The binder covers a largely nonpolar surface on a helix-turn-helix protein from Actinobaculum suis. This surface takes in the start of the target's chain, a loop and the helix that follows it, and one face of the last helix. All structures and outcomes here come from a predictive model, and real binding may differ.

Target sequence: MDVSAEIRAEMARQGVTVTEVAAAANVSRNWLSSRINGRVAIRLDDLGLVSQALNIPAYEFVRRASENRRCEAKAA

Starting binder, an 84-residue minibinder: QEYLELSEEEERLLTRELVRLMKSGGMTMELVIDYVPILTELSEEQFRSVLRRLAEMVKDNERGRRQFRIFRKLVEKIRKALNQ

Folding the sequences together gives this model.
Amino acid sequence: MDVSAEIRAEMARQGVTVTEVAAAANVSRNWLSSRINGRVAIRLDDLGLVSQALNIPAYEFVRRASENRRCEAKAA
Amino acid sequence: QEYLELSEEEERLLTRELVRLMKSGGMTMELVIDYVPILTELSEEQFRSVLRRLAEMVKDNERGRRQFRIFRKLVEKIRKALNQ
Repeated sequence: MDVSAEIRAEMARQGVTVTEVAAAANVSRNWLSSRINGRVAIRLDDLGLVSQALNIPAYEFVRRASENRRCEAKAA
Repeated sequence: QEYLELSEEEERLLTRELVRLMKSGGMTMELVIDYVPILTELSEEQFRSVLRRLAEMVKDNERGRRQFRIFRKLVEKIRKALNQ
């Protein structure tokens, strides 16, 4: 599981749309959509904008992605 | 939990690659996830040595300094979470 998947999961958990998050992060909808769907790599600078918009610390997305990789290996 | 210990040459190569990525803006979240296990498993002494080297090597580049501040905060937080 990667950081983009963790961002999508959090958006689903909060019930927020791509349009709403993009507005909150002051980026275009296409900018956000391309990154959370994996078409464009999420850079270190990009994560801060998304984390602020979702009120989740940036390191938490990385922690979740790392933890889910471990859980996926265990379940397999 | 096993501590990772890098040779002097390995530490130098790691810091050089991270600085290259920081100065170029090429640090992606995929790369961060690859580096997180390494940086979180180092001894406190070697972790601080790596951070000190990174700080010195990016001093001449604003993008590098900004990228380093973000990266350091992220890795320090994850390291604390794993040690709690």

The binder's loop at M27 and the adjoining M29 make backbone hydrogen bonds with target L44 and I42. M29 and I33 in its second helix reach target V3, while its fourth helix lies across target L44, A58, Y59 and V62. Each variant carries one replacement and is compared with the current lead, the best design so far, which is initially the starting binder.

M27→L alters the loop residue that rests against target L44 and hydrogen-bonds to its backbone. The predicted effect on binding is neutral. Leucine keeps both interactions, and binder I78 picks up target R63. A similarly sized nonpolar side chain seems adequate here, but the lead keeps methionine.

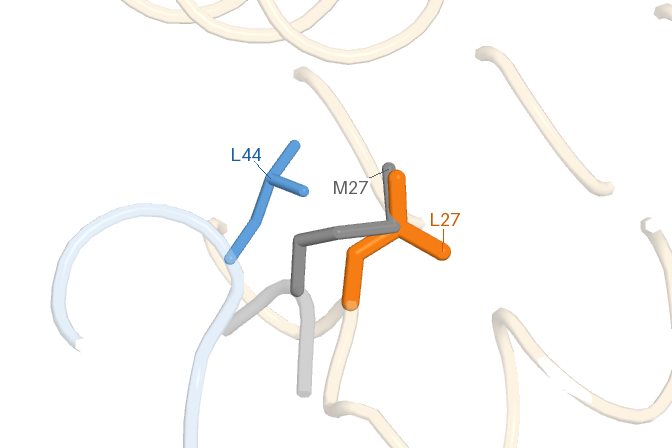
M27→L beside target L44, with the old side chain in gray, the new one in orange and target residues in blue. Dashes in these pictures mark polar contacts in a single prediction; the description keeps to bonds found in a majority of the models.

M27→E puts an acid at the same contact with target L44. The computed verdict is a severely impaired binder. The model cannot place it on the target with confidence, plausibly because a carboxylate pressed against leucine gives up water and finds no polar partner.

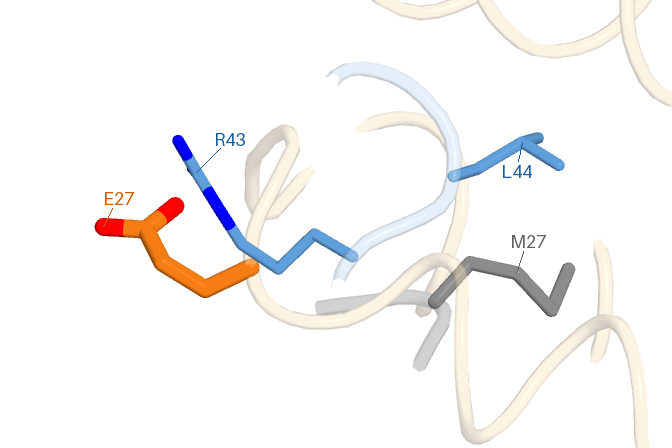
M27→E laid onto the earlier design's pose, with target R43 and L44.

A81→E changes a fourth-helix residue that only grazes target R63. Modeling suggests that the binder retains its affinity. The glutamate brushes target Y59 and forms no salt bridge with R63, though binder I78 now meets that arginine. This edge position appears to tolerate a charge without profiting from it, and alanine stays.

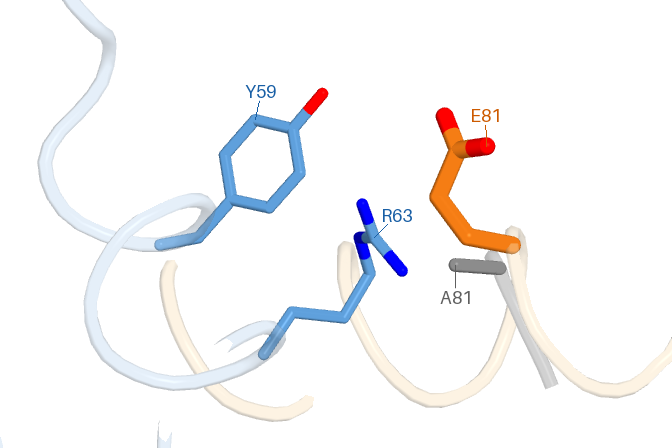
A81→E with target Y59 and R63.

K77→V replaces a lysine lying against target Y59. The expected effect on binding is strongly negative. Valine still touches Y59, so the contacts alone do not explain the loss. A side chain branched at its beta carbon may fit the ring, or this stretch of helix, less well than a flexible one.

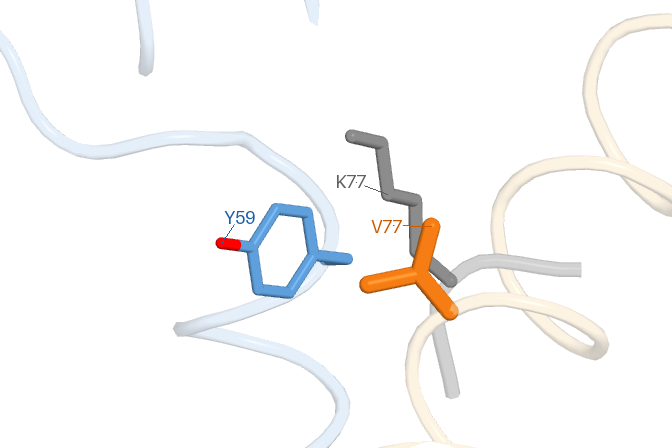
K77→V with target Y59.

F71→R changes a fourth-helix residue in only glancing contact with target L44. The model's verdict is a much poorer binder, with no reliable docked arrangement. Since the phenylalanine contributes so little directly, it may support the binder's own core, where a charge would be disruptive.

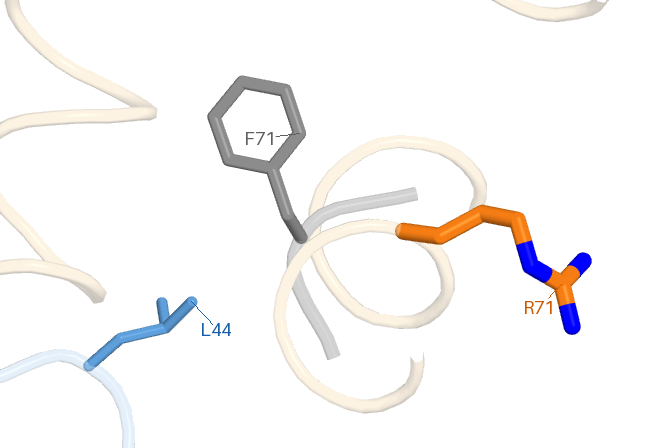
F71→R superimposed on the earlier design's pose, with target L44.

I70→G removes a side chain that sits against target L44. Modeling indicates that the binder loses affinity. Glycine scarcely reaches the leucine, so the likely cost is lost nonpolar cover, perhaps compounded by glycine's tendency to loosen a helix.

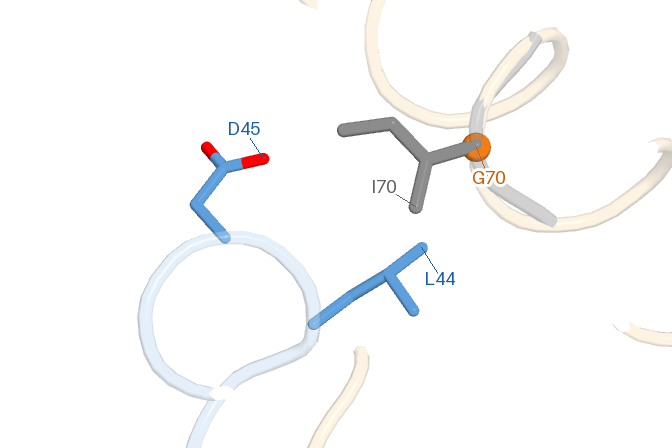
I70→G with target L44 and D45.

L74→Q alters the residue nestled among target A58, Y59 and V62. The predicted effect on binding is sharply negative, and the model no longer settles on a trustworthy complex. Glutamine is near leucine in size, but its amide needs hydrogen-bond partners that this greasy patch probably cannot supply.

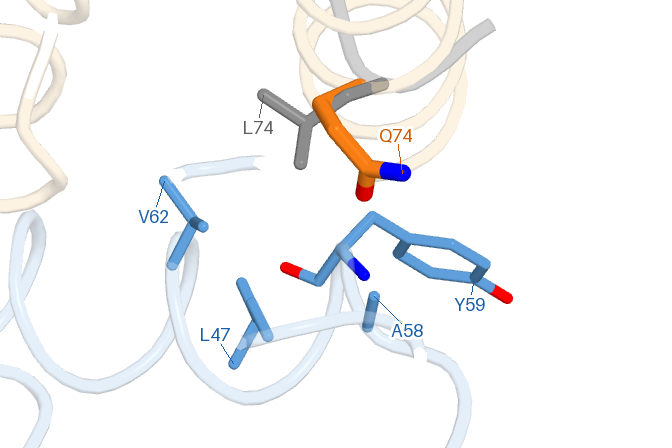
L74→Q with target L47, A58, Y59 and V62.

I33→V trims a methyl group from a second-helix residue touching target V3, V62 and R69. The computed verdict is an improved binder. Valine contacts target A65 instead, suggesting that a smaller nonpolar group lets the two helices settle together more comfortably. This variant becomes the current lead.

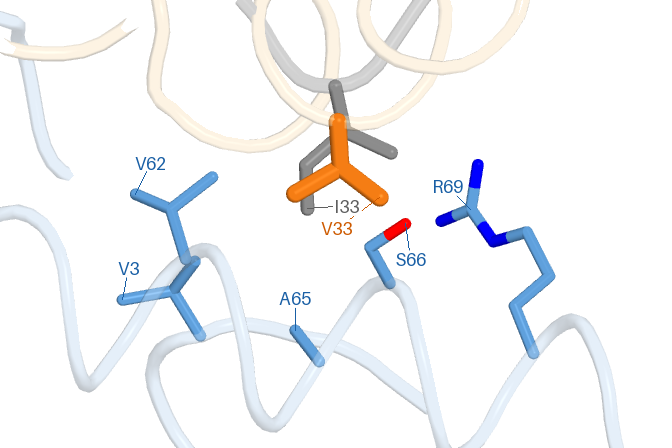
I33→V with target V3, V62, A65, S66 and R69.

M27→L is now tried alongside V33, with methionine again resting on and backbone-bonded to target L44. Modeling suggests a loss of affinity. The hydrogen bond survives but the packing against L44 does not, and contacts gained by binder L74 with target V62 and by binder I78 with target R63 do not compensate. Flexible methionine may adapt better to a slightly shifted interface, so a neutral replacement is worth rechecking when the lead changes.

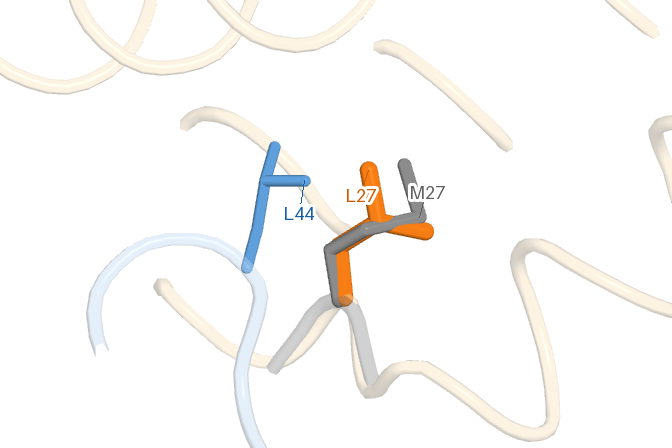
M27→L in the V33 background, with target L44.

T28→E changes a loop residue that leans on target A41. The expected effect on binding is negative. Glutamate keeps that contact, and binder I78 gains target R63, so the contacts offer no clear cause. Threonine just before a helix often caps it, a job glutamate may do less well.

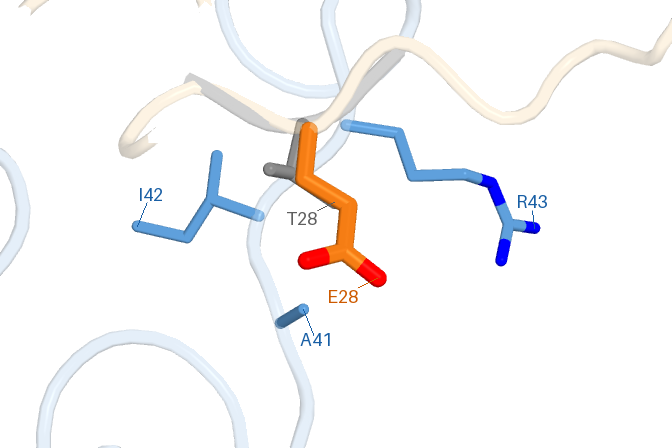
T28→E with target A41, I42 and R43.

K77→Q removes the charge from the lysine on target Y59. The predicted verdict is an equivalent binder. Glutamine stays against the ring, and binder E30 forms a salt bridge with target R69. The positive charge therefore seems dispensable if the side chain remains long and flexible. The lead keeps lysine.

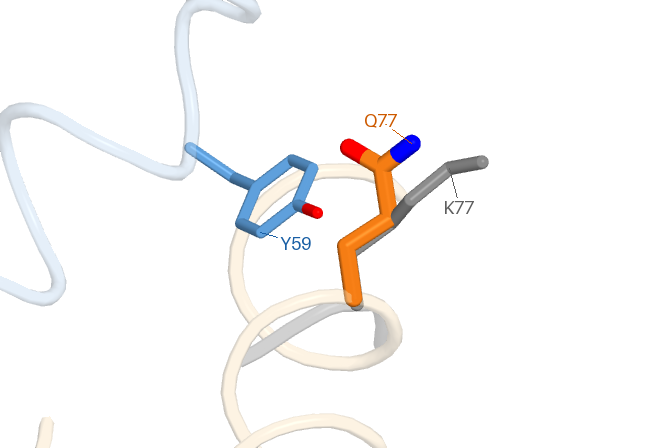
K77→Q with target Y59.

K77→I offers target Y59 a fully nonpolar neighbor in place of that lysine. In the model, the binder loses a great deal of affinity. Isoleucine touches Y59, but binder I78 loses the tyrosine and picks up target R63. Together with the valine and glutamine results, this points to beta branching as the likely problem at position 77.

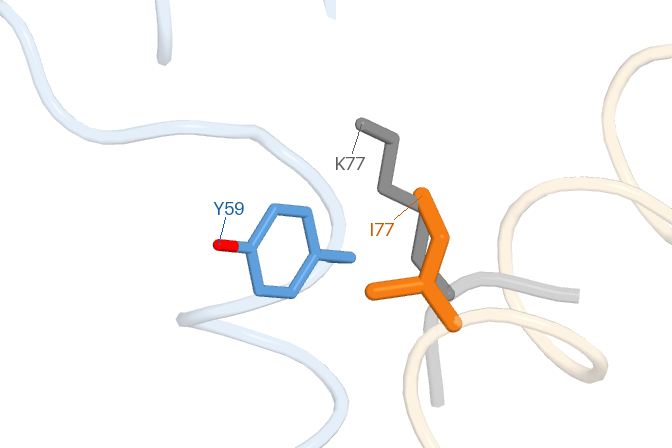
K77→I with target Y59.

V33→K lengthens and charges the residue facing target A65. The computed effect on binding is strongly negative, and no dependable pose emerges. Lysine is probably too long for a space that favors valine over isoleucine, and it would bring its charge close to target R69.

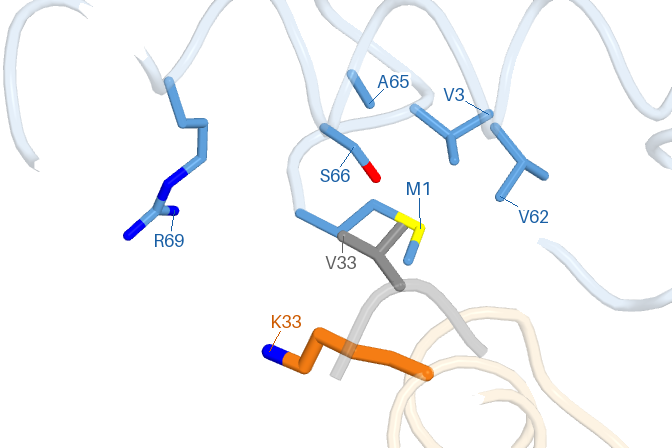
V33→K with target M1, V3, V62, A65, S66 and R69.

G26→R adds a large side chain where the binder's loop just skims target R43. The model's verdict is a comparable binder. The new arginine makes no lasting contact with the target and presumably points into solvent. Glycine is retained.

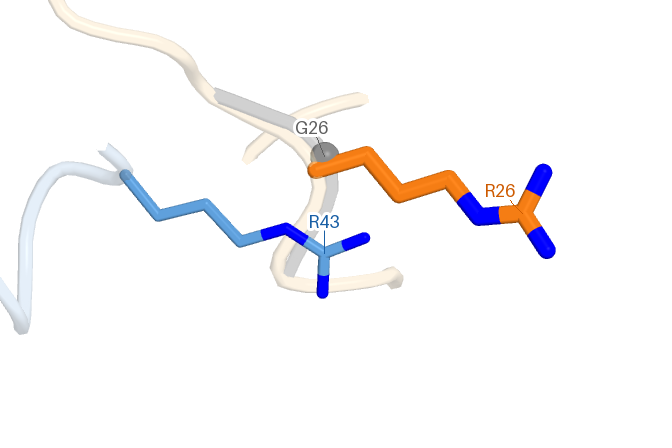
G26→R with target R43.

M29→A shortens a residue that touches target V3, I42, R43, L44 and L47 and hydrogen-bonds to the I42 backbone. Modeling suggests that the binder gains affinity. Alanine keeps V3, I42 and the backbone bond. Binder E30 now lies against target D2 and hydrogen-bonds to the backbone of D2 and V3, while binder Q67 loses its contacts with target L44 and D45. Methionine may have been propping the surfaces apart, a reminder that a residue with many neighbors can still be too large. The current lead now carries A29 and V33.

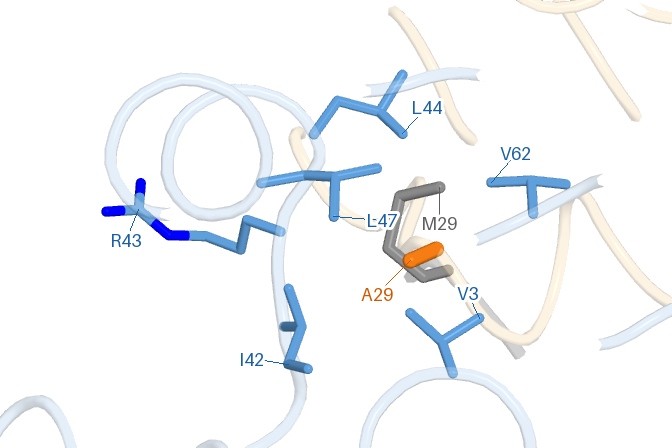
M29→A with target V3, I42, R43, L44, L47 and V62.

T28→E returns in this background, where threonine only lightly brushes target A41 through L44. The predicted effect on binding is again negative. Glutamate packs against A41, binder L74 trades target A58 for V62, and binder V32 and I78 gain target L44 and R63, respectively. A loss despite added contacts fits the idea that threonine helps shape the binder's own loop.

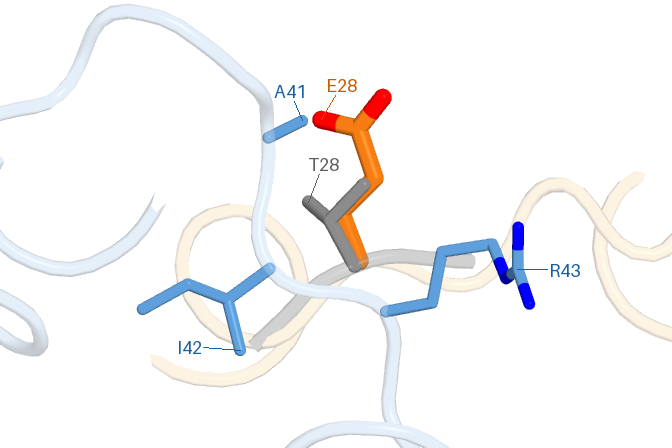
T28→E in the A29 and V33 background, with target A41, I42 and R43.

V33→S puts a hydroxyl where valine now meets target V62, A65 and S66. The computed verdict is an impaired binder. Serine hydrogen-bonds to target R69, and binder E30 forms a salt bridge with that arginine while losing its packing on target V3. Binder V32 and I78 also gain contacts. Exposed polar bonds compete with water and probably cannot repay the loss of valine's nonpolar fit.

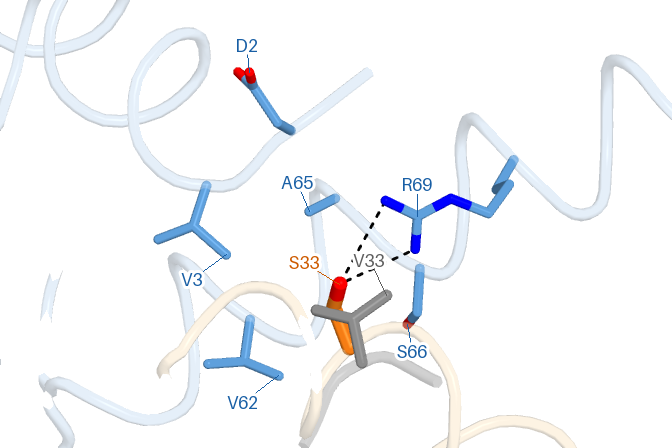
V33→S with target D2, V3, V62, A65, S66 and R69.

I78→V shortens a fourth-helix residue resting on target Y59 and V62. Modeling points to a gain in affinity. Valine keeps both and adds target R63, while binder L74 reaches target L47 and binder L82 reaches target E67. Because the R63 contact also appears in neutral and weaker variants, a closer seating of the whole helix is the likelier explanation. This replacement is carried forward.

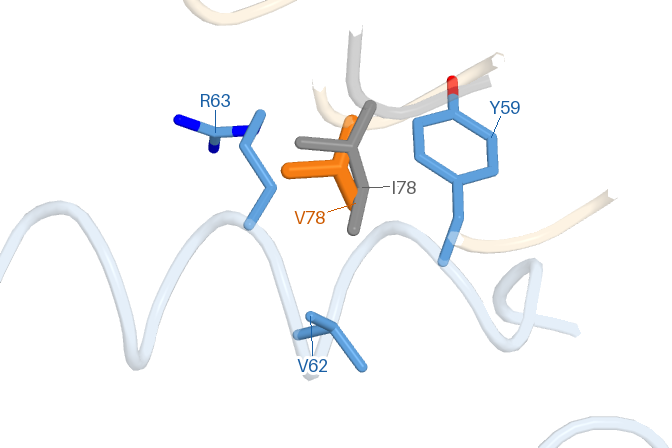
I78→V with target Y59, V62 and R63.

The best design overall combines M29→A, I33→V and I78→V. It is predicted to bind far better than the starting binder, with a confidently modeled interface.

Final binder: QEYLELSEEEERLLTRELVRLMKSGGMTAELVVDYVPILTELSEEQFRSVLRRLAEMVKDNERGRRQFRIFRKLVEKVRKALNQ

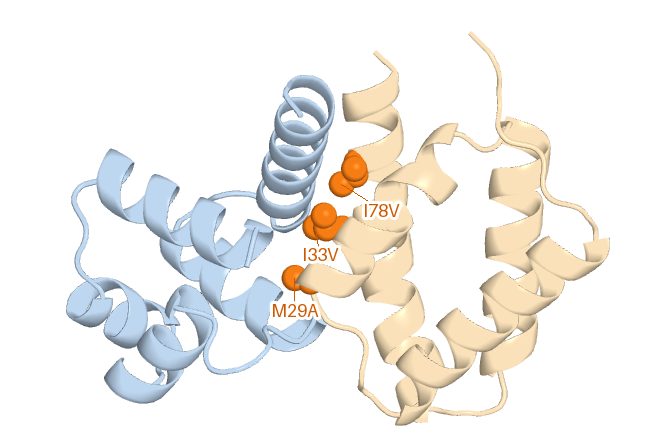
The whole final complex, with the target in pale blue, the binder in pale orange and side chains that differ from the start as orange spheres.

For this target, the predictions favor a close nonpolar fit, anchored by backbone hydrogen bonds from binder positions 27 and 29 to target L44 and I42. Target L44 is best covered by methionine at 27 and a substantial nonpolar residue such as isoleucine at 70, and the patch around target L47, A58 and Y59 by leucine at 74. Compact side chains do better at the other central positions: alanine at 29 against target V3 and I42, valine at 33 against V62 and A65, and valine at 78 against Y59, V62 and R63. Position 77 suits a long, flexible residue such as lysine or glutamine, and T28 and F71 are worth keeping, possibly for the binder's own structure.

Polar contacts belong at the rim, where the final model has binder E30 bonding to the backbone of the target's first residues and binder D34 pairing with target R69, although neither is tested by replacement. Positions 26 and 81 each accept a charged residue without predicted benefit. The predictions argue against charge at 27, 28, 33 and 71, polar substitutes at 33 and 74, glycine at 70, beta branching at 77, and extra bulk at 29, 33 and 78.